Fitting a minibinder to a helical, largely hydrophobic site

A surface made of alanines, leucines and a phenylalanine, with polar groups scattered around them, poses a problem of shape. A binder has to cover the greasy parts closely while leaving the polar ones either a partner or access to water. Here that surface belonged to an HTH arsR-type domain-containing protein from Maritalea, and the binder was a helical miniprotein of 84 residues. Every structure and outcome below was computed, and none was tested in the lab.

The target sequence: MLSREQIEDAASLAHAFSSTTRMQILLELLQGERCVEELSKLTEYNAANCSQHLQLLRRLKIVRAFRRGHSNFYCLEHTEHVRSVLCALSQQSEV

The starting binder: MSKKELLSIFSKYIQFLEAYIKGIEKGESFEEIRAKMKELFEKEAGKLSESVKKHFKKILELPDEELKALMEKLFKALVDFGKQ

Computed backbone of the complex, before any changes:
Amino acid sequence: MLSREQIEDAASLAHAFSSTTRMQILLELLQGERCVEELSKLTEYNAANCSQHLQLLRRLKIVRAFRRGHSNFYCLEHTEHVRSVLCALSQQSEV
Amino acid sequence: MSKKELLSIFSKYIQFLEAYIKGIEKGESFEEIRAKMKELFEKEAGKLSESVKKHFKKILELPDEELKALMEKLFKALVDFGKQ
Repeated sequence: MLSREQIEDAASLAHAFSSTTRMQILLELLQGERCVEELSKLTEYNAANCSQHLQLLRRLKIVRAFRRGHSNFYCLEHTEHVRSVLCALSQQSEV
Repeated sequence: MSKKELLSIFSKYIQFLEAYIKGIEKGESFEEIRAKMKELFEKEAGKLSESVKKHFKKILELPDEELKALMEKLFKALVDFGKQ
């Protein structure tokens, strides 16, 4: 039986994956590290929206930020785990 | 099917899972949880193709144990995400 903490952690992770915008960001980060400008171009969302989503993902430790040159870049904290969640979803989405 | 439509399907499954996890935490009956999933689906059904709508209508009418098993499979993927 899962603890209350484990249930709360899973609910937070579910929330992270519950947005089409955030999933689009995660898919792009599977391809490599990106700055906010690149993500904005790739996802159809302005930089402010992308930043809001990235901060949520950062707070949940799904992504991390680092500085390269004059820009902040983001990458996945746990790349294979993101891939695993998307794989599980893909298996259920046959239409 | 477009990449964006596929990701919206993924996010819908996760929304159902979120309702499931939160419902268990609150002690809701599975009947109450399923009703919330149906509400979440109906809210955005107009954006979905007919085949995708048929898919989710079929999923939401599964027997309790089958729908629970599906939710538990997705839940396990998220719990495994939290482990190292």

The binder met the target mainly through its first and fourth helices. Each variant was made from the best design so far, the incumbent, and its swaps were carried forward only if it took that place.

Introduced together, Q to S at position 15, E to R at position 18, I to L at position 21 and G to A at position 82 were a large setback for predicted binding. In the incumbent, binder Q15 hydrogen-bonded to the backbone of target S18, and binder E18 to target H15. Disturbing those bonds may have hurt, but the variant could not be placed reliably, and no single swap could be blamed.

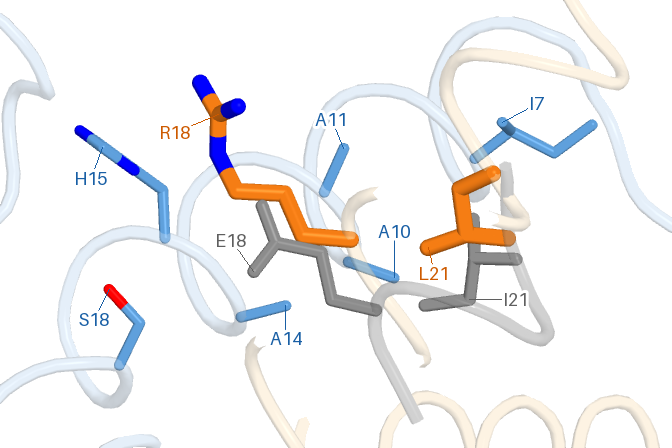
E to R at position 18 and I to L at position 21 near target A10, A11, H15 and S18, with old side chains gray, new ones orange and target residues blue. Only one of the repeated predictions is pictured each time, with dashes for its possible hydrogen bonds; some don't hold up in repeat predictions, and the text doesn't count them.

A variant with I to K at position 21, L to F at position 70, K to G at position 73 and L to R at position 78 was predicted to be much the weaker binder. Binder I21 had rested on target A10 and A11, and binder L78 on target L13, A14, F17 and V85. No trustworthy complex emerged. Putting charges on those nonpolar patches was a plausible cause, though neither swap was isolated.

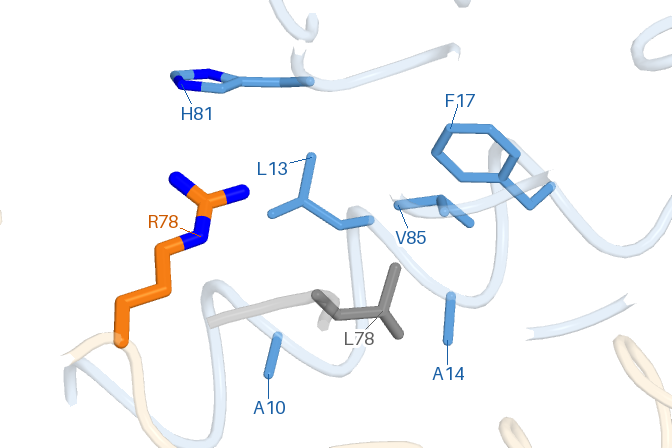
L to R at position 78, with the variant laid onto the earlier pose, among target L13, A14, F17 and V85.

As for Q to N at position 84, the binder was predicted to bind about as well as before. The terminal glutamine had leaned on target H78, while the shorter asparagine found no lasting partner. That contact apparently mattered little, and the starting design stayed.

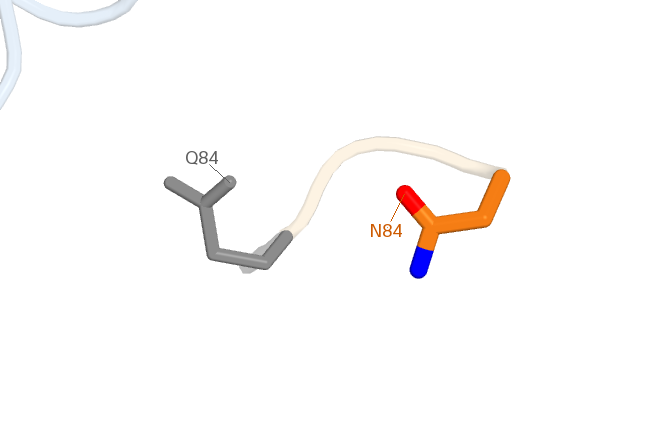
Q to N at position 84, with the old binder laid onto the new pose and no target residue near enough to draw.

The binder bearing S to Q at position 51 was expected to stick about as well as the incumbent. From the third helix, glutamine reached target V95, where serine had made no consistent contact. V95 ends the target chain, and touching a potentially mobile end may be worth little.

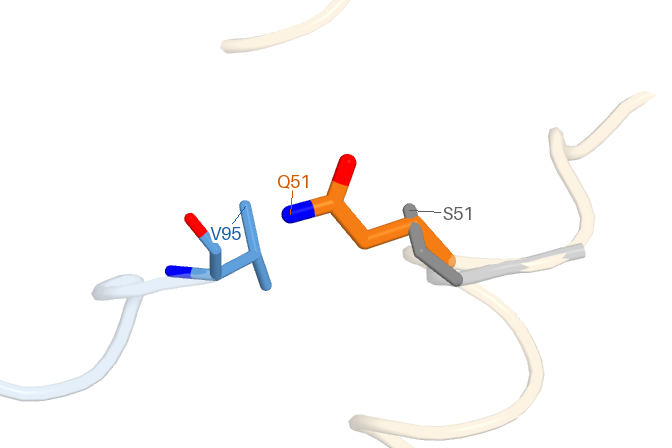
S to Q at position 51 beside target V95.

With I to A at position 14, the modelled interface bound far better. This first-helix isoleucine had pressed against target A14, F17, S18 and L89, and alanine kept only F17 and S18. Elsewhere, binder Q15 settled against target S18, and binder I9 and H55 reached target S93. The branched side chain had probably been too bulky to let the helix seat properly. This variant became the incumbent.

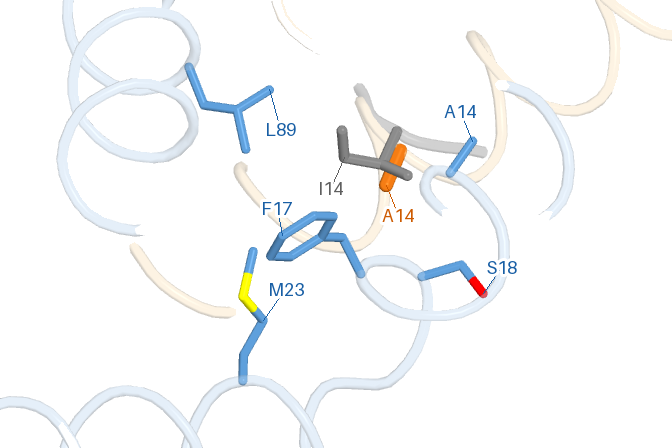
I to A at position 14 among target A14, F17, S18 and L89.

Judged against the new incumbent, F to L at position 81 gave a predicted hold that was neither firmer nor looser. From the binder's tail, both side chains covered target L13, H81, V82 and V85, with leucine trading I62 for F17. Either hydrophobic shape seemed to serve, and phenylalanine stayed.

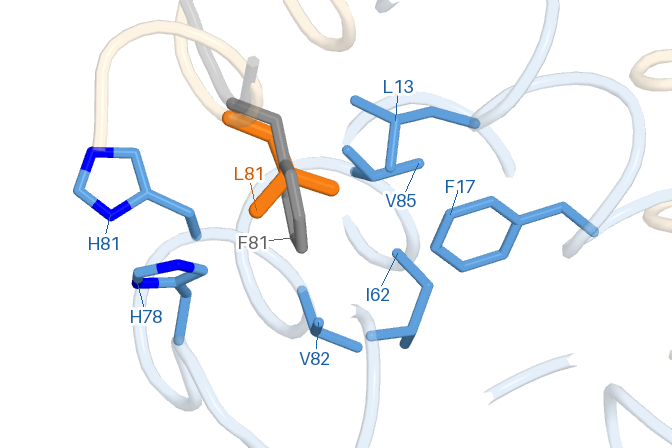
F to L at position 81 among target L13, F17, I62, H81, V82 and V85.

Introduced into the first helix, L to A at position 6 was a neutral change for predicted binding. Leucine had only grazed target S93, so there was little to lose when alanine fell out of reach.

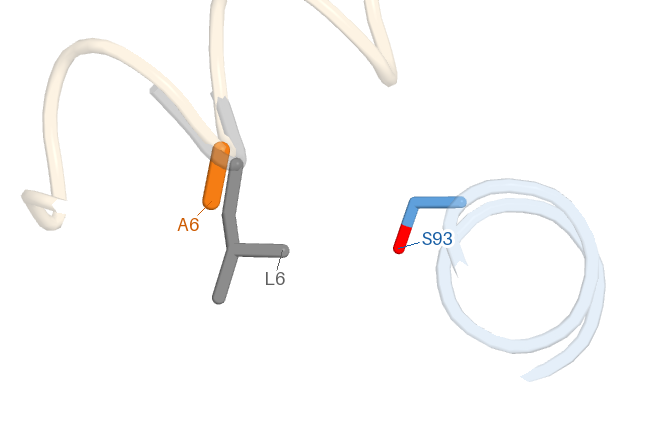
L to A at position 6 near target S93.

Built from the same incumbent, the variant with L to Y at position 74 was computed to be the weaker binder. On the fourth helix, leucine had lain against target A88, L89 and Q92, and tyrosine lost Q92. Its rigid, hydroxyl-tipped ring may have suited that stretch of helix less well than a compact aliphatic group.

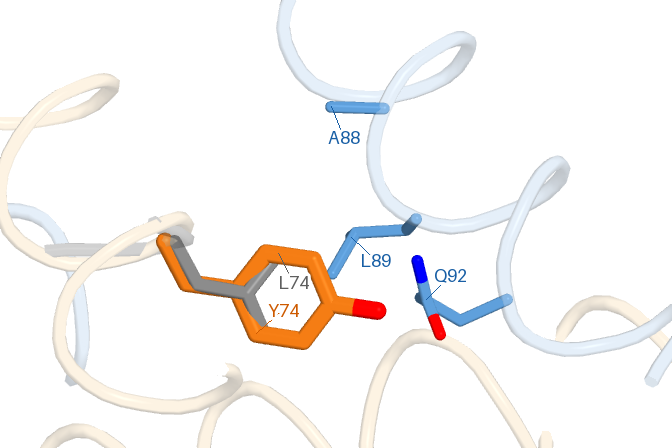
L to Y at position 74 beside target A88, L89 and Q92.

As for L to F at position 78, the binder ended up binding better in the prediction. Both residues touched target A10, L13, A14, F17 and V85, so the ring probably filled the same hydrophobic hollow more completely. Binder F75 also gained target I7, and binder E25 no longer sat close to the like charge of target E8. The swap was carried forward alongside binder A14.

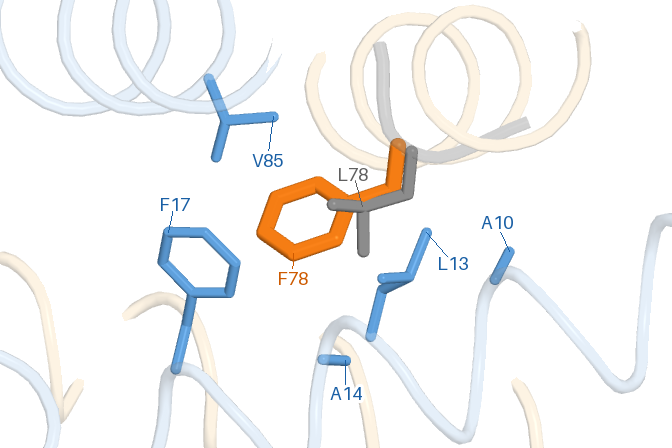
L to F at position 78 among target A10, L13, A14, F17 and V85.

The binder bearing F to W at position 78 was predicted to stick far worse than the incumbent. Tryptophan lost target F17, although it reached target L89 and its backbone hydrogen-bonded to target H81. The larger indole seemed unable to sit where the phenyl ring had, and its new contacts did not compensate.

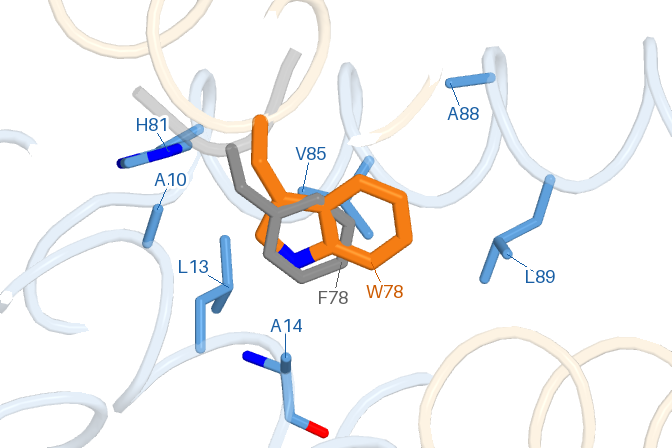
F to W at position 78 among target L13, A14, H81, V85 and L89.

With G to A at position 82, the modelled interface bound no differently. Glycine had brushed target L13, whereas alanine rested on target D9. Small gains and losses elsewhere, including the lost hydrogen bond from binder Q15 to target S18, apparently balanced out.

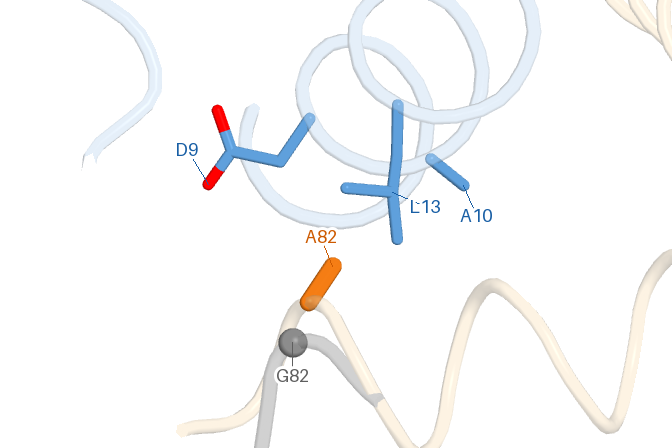
G to A at position 82 near target D9, A10 and L13.

Judged against the incumbent, a variant with S to N at position 11, F to Y at position 78, V to I at position 79 and K to Q at position 83 had a far looser predicted hold. It had no dependable bound arrangement to inspect. Tyrosine may have forced a hydroxyl into the hollow by target F17, or asparagine may have crowded target S18, S19 and T20, where binder S11 had sat.

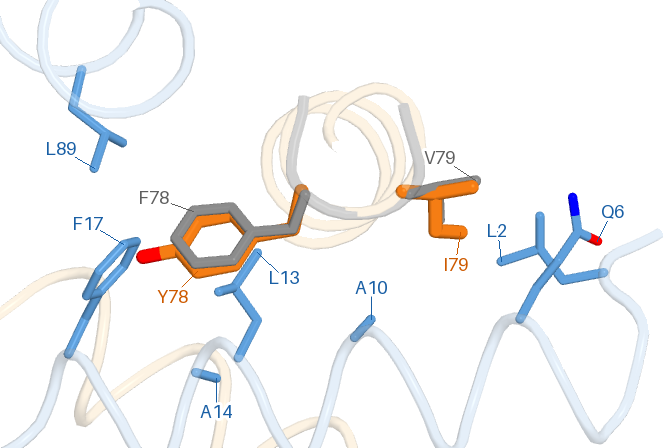
F to Y at position 78 and V to I at position 79 near target L2, A10, L13 and F17.

Introduced as a set, L to V at position 7, I to Y at position 9, I to L at position 21 and F to L at position 78 were neutral for predicted binding. Binder V7 traded target L27 for T20, and binder Y9 touched target S90 in place of S93. Both new leucines kept their predecessors' partners. Since phenylalanine had beaten leucine at position 78, another swap may have offset the reversal, but the contacts did not reveal which.

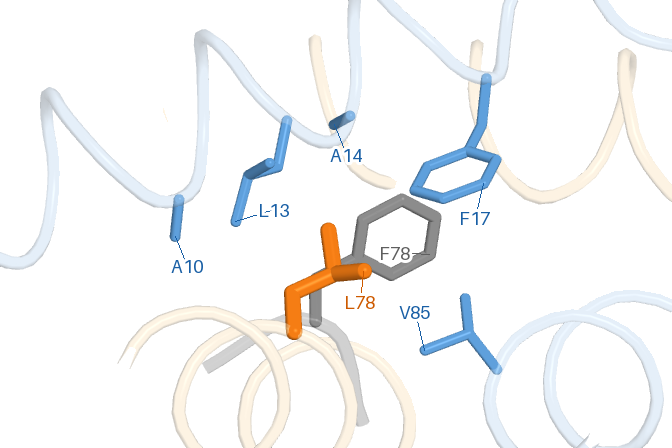
F to L at position 78 among target A10, L13, A14, F17 and V85.

The variant with E to K at position 25 was computed to be neither stronger nor weaker than the incumbent. Glutamate had lain against target I7, and lysine instead formed a salt bridge with target E8. Exposed ion pairs often yield little because water already solvates both charges, which may have applied here.

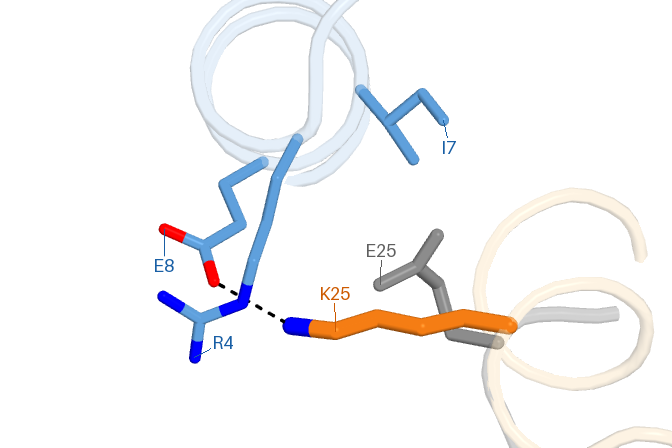
E to K at position 25 near target R4, I7 and E8.

As for Y to K at position 13, A to I at position 14, E to K at position 25 and F to L at position 78, the binder ended up far worse in predicted binding. Binder K13 kept tyrosine's hydrogen bond to the backbone of target Q92, and binder K25 stayed on target I7. However, binder I14 again pressed on target A14 and L89, neighbouring first-helix contacts disappeared, and binder L78 missed target L13. Undoing both earlier gains was the likeliest explanation.

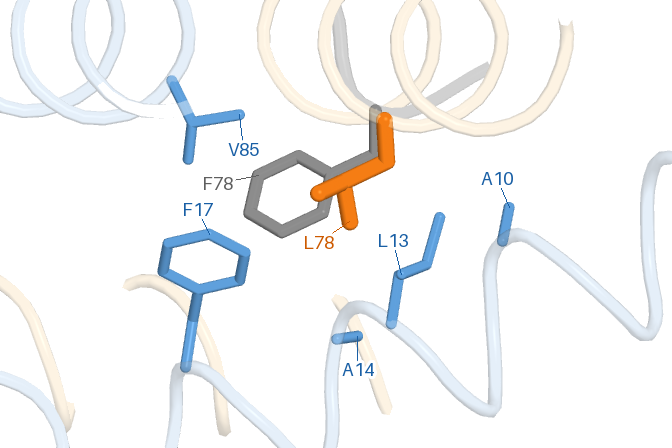
F to L at position 78 beside target L13, A14, F17 and V85.

The binder bearing S to A at position 11 was expected to stick as well as the incumbent. Alanine remained against target S18 and S19 but gave up serine's hydrogen bond to target T20. The hydroxyl seemed dispensable, though removing it earned no promotion.

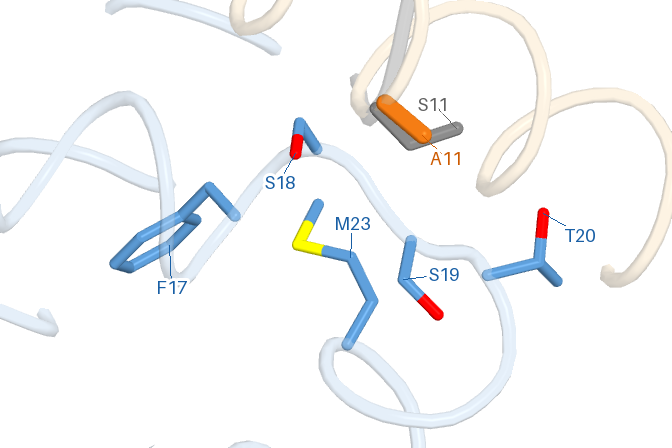
S to A at position 11 beside target S18, S19 and T20.

For the variant combining S to A at position 11, E to Q at position 25, V to L at position 79 and Q to N at position 84, the modelled interface bound better. Binder L79 extended valine's contact with target L2 to Q6 and A10. Binder N84 hydrogen-bonded to target H81, where glutamine had only skimmed H78, and binder Q25 kept target I7 without carrying a charge. The swaps at 11 and 84 had been neutral alone, which hinted at the others or at cooperation. All four passed into the new incumbent.

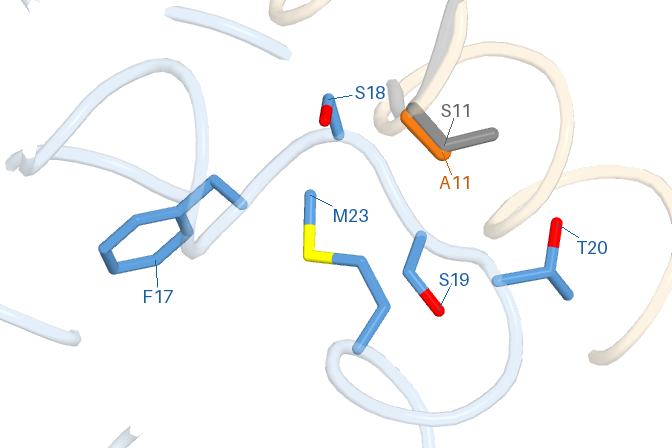
S to A at position 11 near target F17, S18, S19, T20 and M23.

Judged against that design, L to F at position 70 gave a looser predicted hold. Both side chains met target Q92, and binder Y13 even gained target L89, so the contacts did not explain the decline.

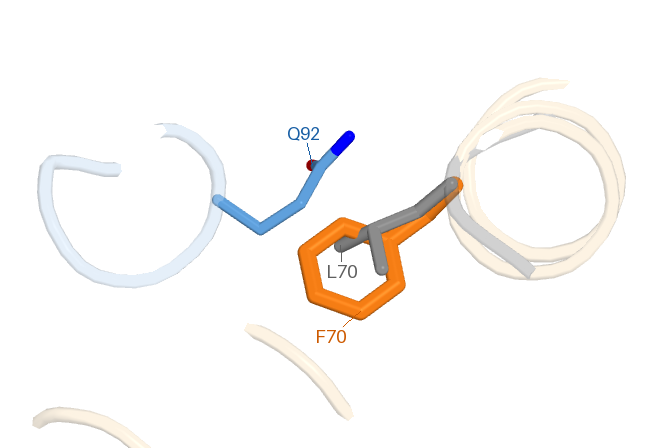
L to F at position 70 beside target Q92.

Introduced into the incumbent, Q to K at position 25 was a neutral change for predicted binding. Lysine kept target I7 and added packing and a salt bridge with target E8. Once again that ion pair brought no clear benefit, and glutamine stayed.

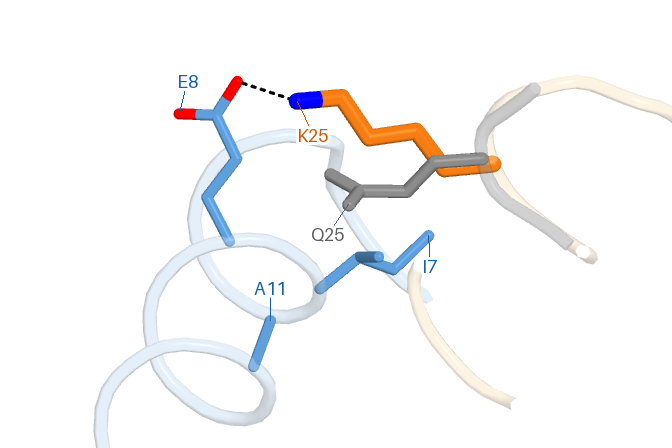
Q to K at position 25 near target I7, E8 and A11.

The best design overall carried A11, A14, Q25, F78, L79 and N84 in place of the original residues, and was predicted to bind far better than the start.

Its sequence: MSKKELLSIFAKYAQFLEAYIKGIQKGESFEEIRAKMKELFEKEAGKLSESVKKHFKKILELPDEELKALMEKLFKAFLDFGKN

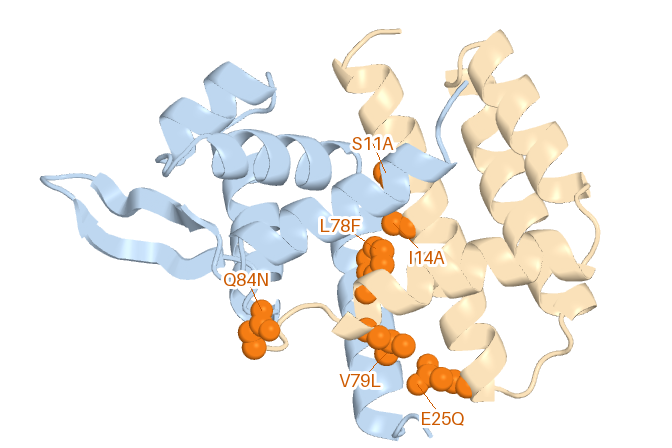
The whole final complex, with the target pale blue, the binder pale orange and side chains that differ from the start as orange spheres.

The predictions favored hydrophobic side chains sized to their place. The clearest cases were a small alanine at binder position 14, facing target F17 and S18, and phenylalanine at binder position 78, in the hollow lined by target L13, A14, F17 and V85. Leucine was workable at 78, beat the aromatic residues tried at 70 and 74, matched phenylalanine at 81 and belonged to a successful combination at 79. Binder L7, F10, I21 and F75 completed the nonpolar face, while binder K3, Y13 and E18 made polar contacts with target E28, Q92 and H15 respectively, although none of these was tested alone.

The predictions argued against isoleucine's bulk at position 14 and tryptophan at 78. Less certainly, because the swaps came in groups, they also discouraged a hydroxyl or charge at 78 and a charge at 21. Extra contacts at the rim, including a salt bridge from position 25, made little difference compared with a close fit at the hydrophobic centre.